Biochemist: The target is an Hpt domain-containing protein from Bacteroidota.

Target sequence: MEINYKLYRIREMAEGDEDFVKELVSAFLQEIPEDMFHLKEAVLEFNNTQIKYYAHKMKPTIDLFETGLLEDIIELEKMGNSTGNNSEIQTIFLKVITQLELVIAEMKLDFNIA

Starting antibody Fv: VH: EVQLVQSGPELKKPGASVKVSCKASGYTFTKHHMNWVRQAPGQGLEWMGWINTGTGKPTYADDFKGRFVFSLDTSVSTAYLQISSLKAEDTAVYYCERSFGSDNWGQGTLVTVSS VL: DIQVTQSPSSLSASVGDRVTITCITSTDGISLFNWYQQKPGKVPKLLISGANTLQPGVPSRFSGSGSGTDFTLTISSLQPEDVATYYCLQRYGRPSTFGQGTKVEIK

The two are predicted to dock like this:
């Protein structure tokens, strides 16, 4: 189905090993929801240090699964380095979270995960 | 119940060959890769590589490119490890292990290479 | 190949002590990281998958943490039956790579 994410880079790495693909998807579904929760807490508390930390932490995974959010997560990370505009942080945060929720829902359907 | 049953211990002289078998049961053999792991006496675990049981394509870790060959007989759900030109340093326990979803190891096969 | 450095190589602790074992990888990535327990003469047993997922039947005193390059196995209260050698395994790179192992003993 791969509408909100792509597995092209992952399948190239896997060289036909579908078990490896499933392990990577499982790791995404284990890590990303917790990171999203912590990022949400950081945004609600205006904690720029934690916004930077969780945006940085999520970045390799967001890129690997080709979610289309790499530029957005980089921008969140940069805003965590400054006393930036809270309105802009919240706007980008909502875009990232909304898209990641779609990715998670699609992955669960595609891999038959509850 | 998933089971991996390996062939019995081998005693070989340097320069000989050995073929270790790993018979799988309790799952669709061709849908899960098979991994091979070595453990020399008193030493740690070494990942040797894996074989795609659907295609028969092996992949070897760098230290195991050469005298080590992975193969299959899918008609009997069995993976094989063949070691040629045996050296004393090949003395080890060799495990097969199924990738993902569960913790399934063969019981190990001791290969002893002694003059 | 991704290098994995496991420390310490051995440790000795008392029953009830908190024990910490660390693995550091050469490459940052998704947390595809396993911990195994091996008792003498036995096959390795999977304790933790995906850096922090406790396997069924494994006591809750075992936990895993970490991401990126730094991963930790913790035994919150060491028990006599925990005497074993522990191995980490990175599964993100191809091929997978074990740490060197940590032998845990009781004082």

Structural biologist: Every structure and every effect on binding here is computed by a prediction model, not measured.

Biochemist: Numbering sequentially along the heavy (H:) and light (L:) chains, with target residues unprefixed, does L to I at position L:32 impair binding?

Structural biologist: No, predicted binding improves greatly. The starting antibody has no reliable placement, whereas this candidate docks with L:I32 of CDR-L1 against F20, E23 and L24. Isoleucine's branching may suit that largely hydrophobic patch. This becomes the parent sequence.

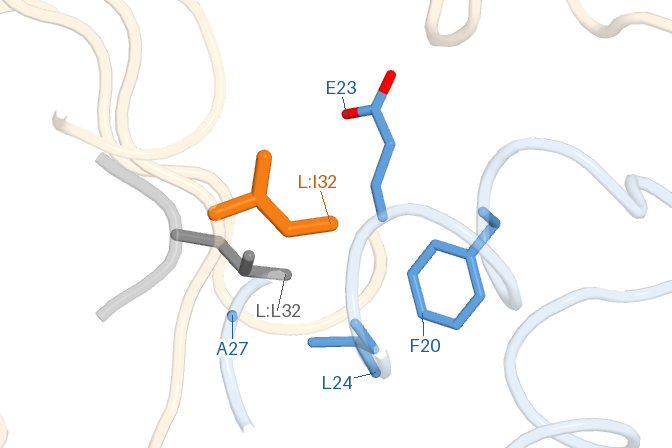
L to I at position L:32 beside F20, E23, L24 and A27, with the old side chain gray, the new orange and target residues blue. Here and below, any dashes link polar atoms that lie close in one sampled model; the text counts only contacts that most of the models share.

Biochemist: How would you describe the impact of H to R at position H:33?

Structural biologist: Strongly negative, the model predicts. This CDR-H1 histidine hydrogen-bonds to the E15 backbone. Arginine instead forms salt bridges with D17 and E23, while H:W50 and H:N52 lose their contacts with E15. The longer side chain probably disturbs the fit around that target loop.

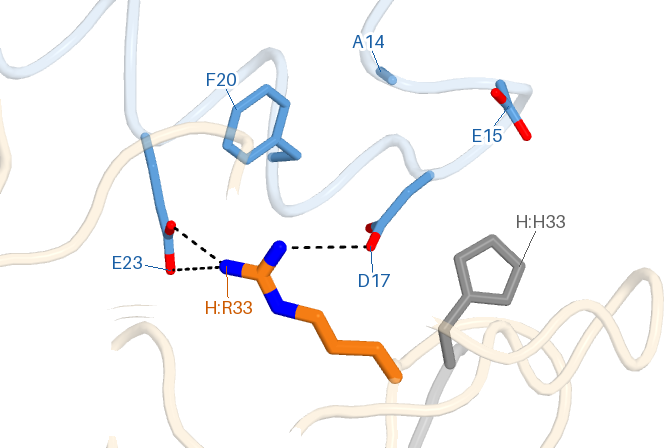
H to R at position H:33, near E15, D17 and E23.

Biochemist: With D to L at position L:28 and I to L at position L:30, would the binder hold more firmly?

Structural biologist: No, about as firmly in the prediction, so the parent sequence stays. L:28 only grazes the target either way. Leucine at L:30 keeps isoleucine's contacts with A27, F28, T61 and F65 and adds L24 and E31, apparently a comparable hydrophobic fit.

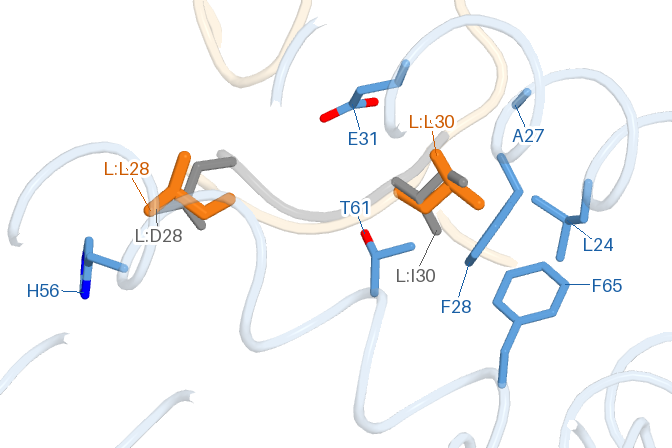
Leucines at L:28 and L:30, with A27, F28, H56, T61 and F65.

Biochemist: Do F to K at position H:100 and I to R at position L:30 weaken or strengthen the grip?

Structural biologist: They weaken the predicted grip severely, leaving no dependable pose. H:F100, in CDR-H3, rests against D19, F20 and E23 in the parent sequence. Both swaps put charge where hydrophobic side chains pack, and either could be responsible.

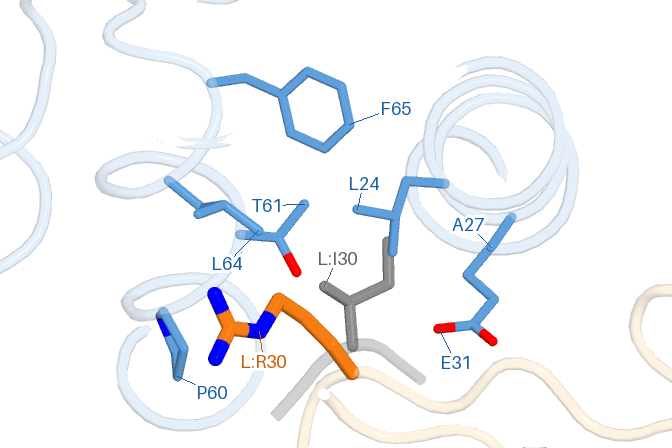
I to R at position L:30, near L24, A27, T61 and F65.

Biochemist: If we swap R to Y at position H:98, does the binder hold on any differently?

Structural biologist: Yes, it is predicted to lose hold badly, with no convincing placement. H:R98 only brushes D19, so direct contact explains little. Its charge may suit this acidic surface, or it may support CDR-H3.

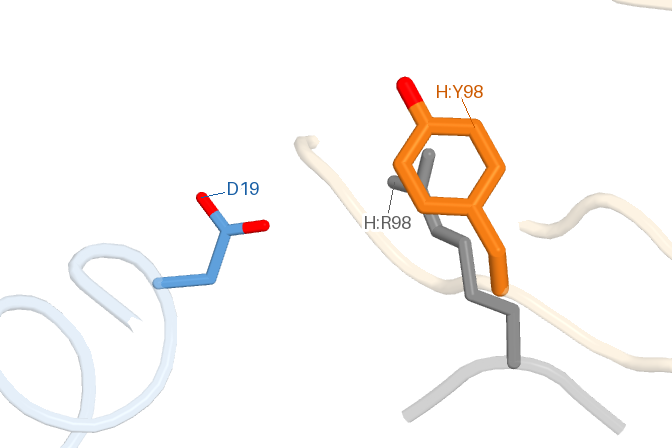
R to Y at position H:98, near D19.

Biochemist: Evaluate F to K at position H:100 with D to N at position L:28.

Structural biologist: This candidate is predicted to fall far below the parent sequence, and does not dock reliably. L:D28 is peripheral, which makes lysine replacing the ring beside F20 the likelier cause, though neither swap is isolated.

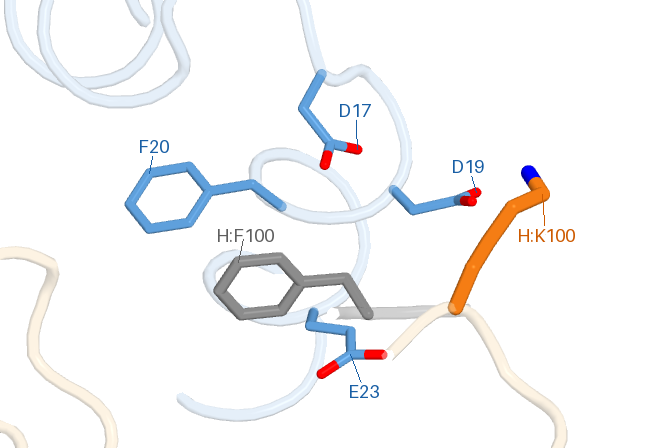
F to K at position H:100, laid onto the earlier pose beside D19, F20 and E23.

Biochemist: Do F to Y at position H:100 and R to G at position L:94 impair binding?

Structural biologist: Yes, predicted binding is heavily impaired, and the pose becomes uncertain. L:R94, in CDR-L3, hydrogen-bonds to the backbone of M13 and A14, and glycine has no side chain to offer. Tyrosine adds a hydroxyl near acidic residues. Their effects cannot be separated.

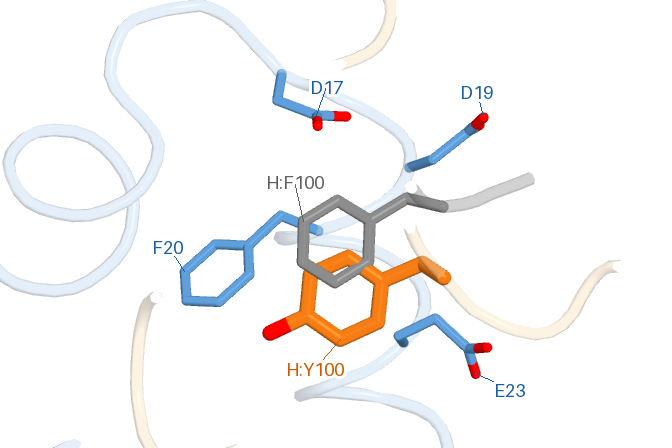
F to Y at position H:100, near D17, D19, F20 and E23.

Biochemist: What is the impact of F to L at position H:100 with I to L at position L:30?

Structural biologist: Very negative, by the prediction, with no settled pose. Leucine at L:30 is tolerated in an earlier pairing, so suspicion falls on H:100, where leucine may fit poorly against F20 and E23.

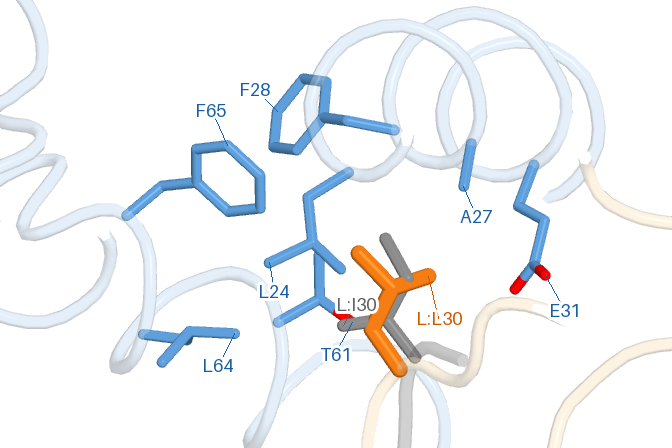
I to L at position L:30, near L24, A27, F28 and F65.

Biochemist: With I to N at position L:30, would the binder hold more firmly?

Structural biologist: No, far less firmly in the model, which cannot place it confidently. Asparagine is similar in size but polar, so this single swap suggests that the patch around A27, F28 and F65 needs a hydrophobic partner.

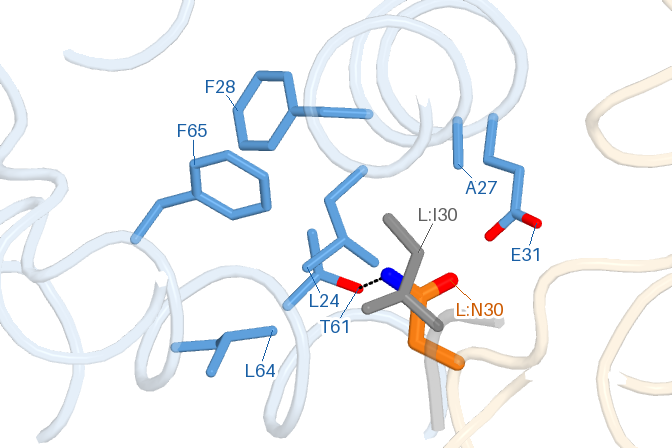
I to N at position L:30, near A27, F28, T61 and F65.

Biochemist: Does G to P at position L:93 weaken or strengthen the grip?

Structural biologist: It strengthens the predicted grip and joins the parent sequence. Glycine skims M13 and F20, and proline makes no consistent contact, but neighbouring L:Y92 now lies against M13, F20 and L24. Proline may stiffen CDR-L3 in a useful shape, outweighing the lost contacts of L:I30 with F65 and L:R94 with A14.

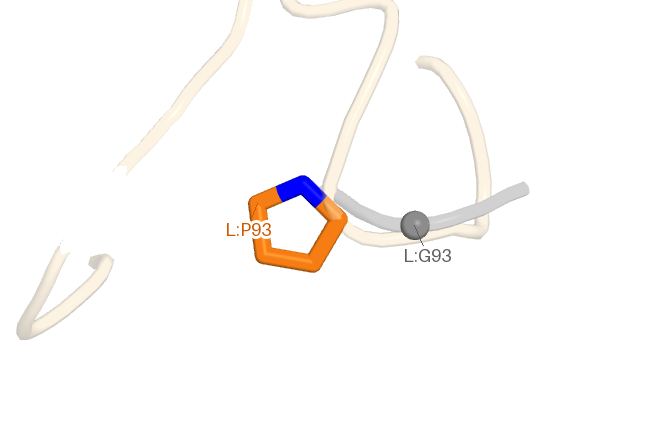
G to P at position L:93, with the old binder laid onto the new pose and no target residue close enough to draw.

Biochemist: If we swap H to R at position H:33 in this parent sequence, does the hold change?

Structural biologist: Yes, the predicted hold is much poorer. Arginine trades the E15 backbone bond for a salt bridge with D17. Other salt bridges appear, but H:N52 loses E15, H:R98 loses D19 and H:F100 leaves F20. Added charge pairs apparently cannot replace that fit.

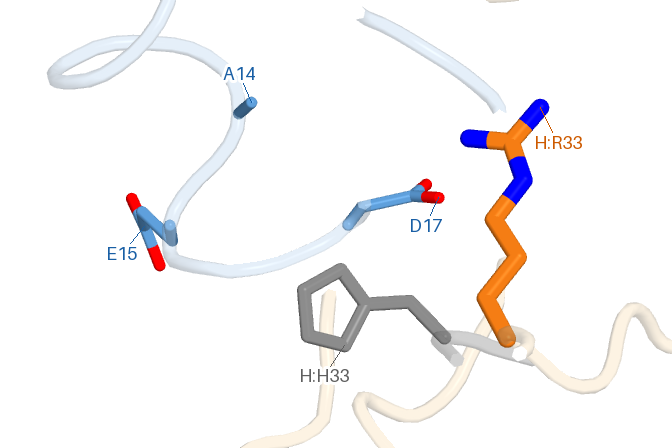
H to R at position H:33, beside A14, E15 and D17.

Biochemist: Evaluate H to N at position H:32 with A to R at position L:51.

Structural biologist: The pair is predicted to outperform the parent sequence, and both are carried forward. H:N32 hydrogen-bonds to D17 as well as histidine's partner, D19. In CDR-L2, where alanine makes no lasting contact, L:R51 lies along Q30, bonds to its backbone and forms a salt bridge with E34. Both suit an acidic surface, and either could supply the gain.

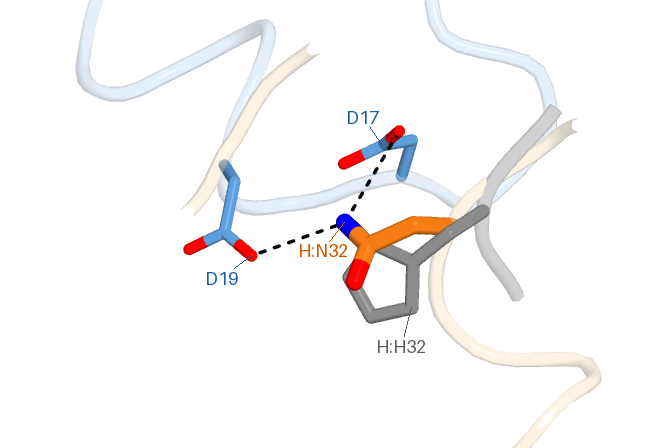
H to N at position H:32, beside D17 and D19.

Biochemist: Do H to R at position H:33 and S to F at position H:99 impair binding?

Structural biologist: Yes, predicted binding drops sharply. H:R33 bonds to the backbone of M13 instead of E15, H:N32 loses both aspartates, and H:F100 loses F20. H:99 hardly reaches D17 with either side chain. Arginine's earlier results make it the main suspect.

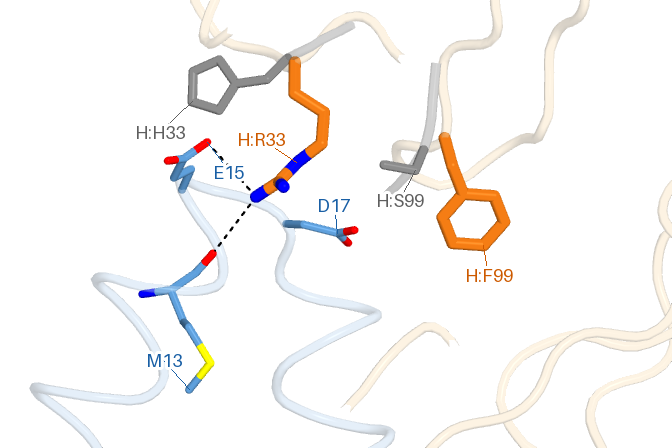
H to R at position H:33 and S to F at position H:99 near M13, E15 and D17, with the old binder laid onto the new pose.

Biochemist: How would you describe F to G at position H:100 with S to K at position L:31?

Structural biologist: Negligible in predicted effect, so neither is kept. Glycine gives up the ring's packing, and L:31 still just grazes A27. New hydrogen bonds from H:H33 to A14, H:S99 to D17 and L:I30 to T61 may compensate. The ring is therefore dispensable in this combination, and the contacts do not fully explain why.

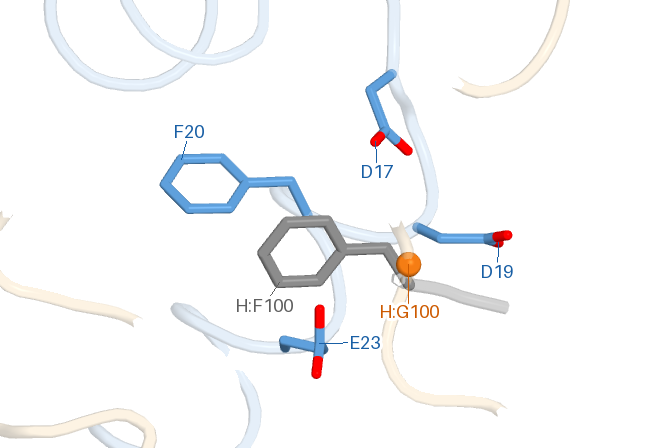
F to G at position H:100, near D17, D19, F20 and E23.

Biochemist: With H to R at position H:33 alone in the current parent sequence, would the binder hold more firmly?

Structural biologist: No, much less firmly, the model says. Arginine pairs with D17, but the E15 backbone bond goes, as do H:N32's bonds to D17 and D19 and H:F100's contact with F20. It seems to displace its neighbours.

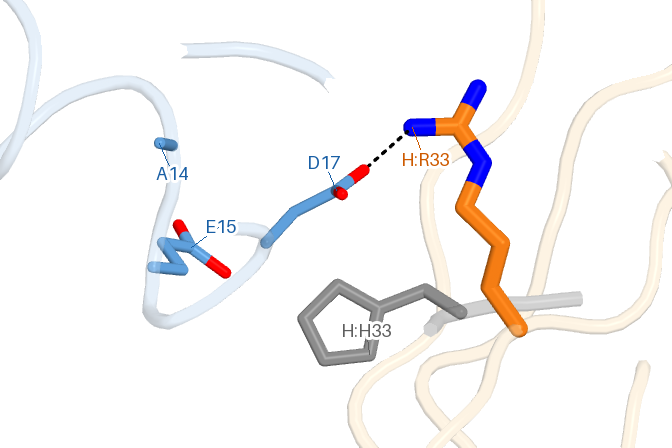
H to R at position H:33, with A14, E15 and D17.

Biochemist: Does N to D at position H:52 weaken or strengthen the grip?

Structural biologist: It weakens the predicted grip, and is dropped. This CDR-H2 asparagine hydrogen-bonds to E15, whereas aspartate brings a like charge close and probably repels it. H:H33 shifts from E15's backbone to its side chain, and H:N32 loses both aspartates.

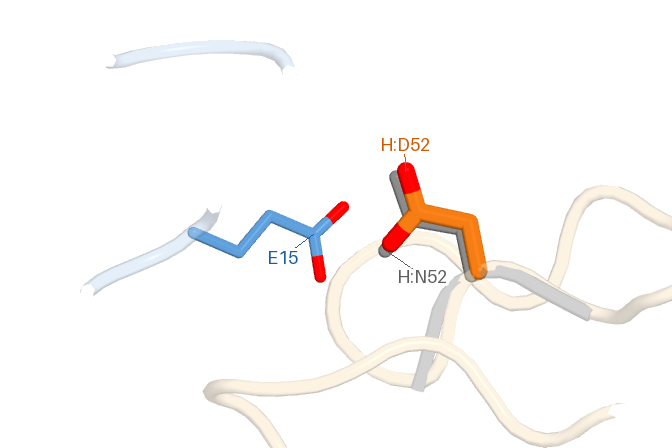
N to D at position H:52 beside E15, with the old binder laid onto the new pose.

Biochemist: Which design comes out best?

Structural biologist: The one carrying L:I32, L:P93, H:N32 and L:R51. It is predicted to bind far better than the start, with moderate confidence in its interface.

Its sequence: VH: EVQLVQSGPELKKPGASVKVSCKASGYTFTKNHMNWVRQAPGQGLEWMGWINTGTGKPTYADDFKGRFVFSLDTSVSTAYLQISSLKAEDTAVYYCERSFGSDNWGQGTLVTVSS VL: DIQVTQSPSSLSASVGDRVTITCITSTDGISIFNWYQQKPGKVPKLLISGRNTLQPGVPSRFSGSGSGTDFTLTISSLQPEDVATYYCLQRYPRPSTFGQGTKVEIK

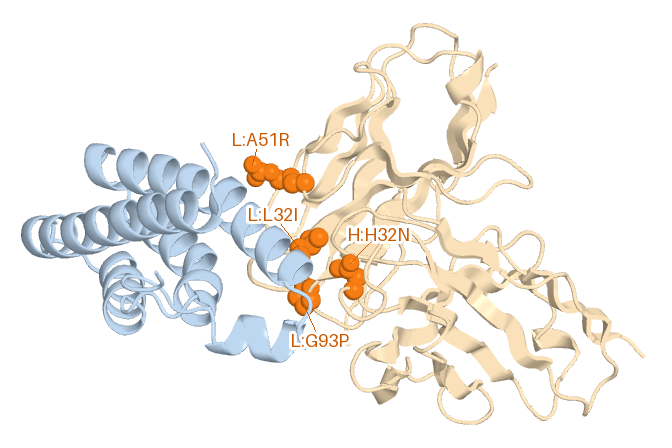
The whole final complex, with the target pale blue, the binder pale orange and the changed side chains as orange spheres.

Biochemist: What does this target want from a binder?

Structural biologist: The predictions favor hydrophobic side chains against its helices: isoleucine at L:32 on E23 and L24, isoleucine or perhaps leucine at L:30 near A27, T61 and F65, and L:Y92 on M13, F20 and L24, apparently helped by proline at L:93. Phenylalanine is the safest choice at H:100, although no swap there is tested alone.

Around E15, D17 and D19, they favor compact hydrogen-bonding side chains at H:32, H:33 and H:52, with H:W50 resting on E15. Arginine suits L:51, opposite E34, and is worth keeping at H:98 and probably L:94. They disfavor polar residues at L:30, negative charge facing E15, and arginine at H:33, where even new salt bridges come with weaker predicted binding.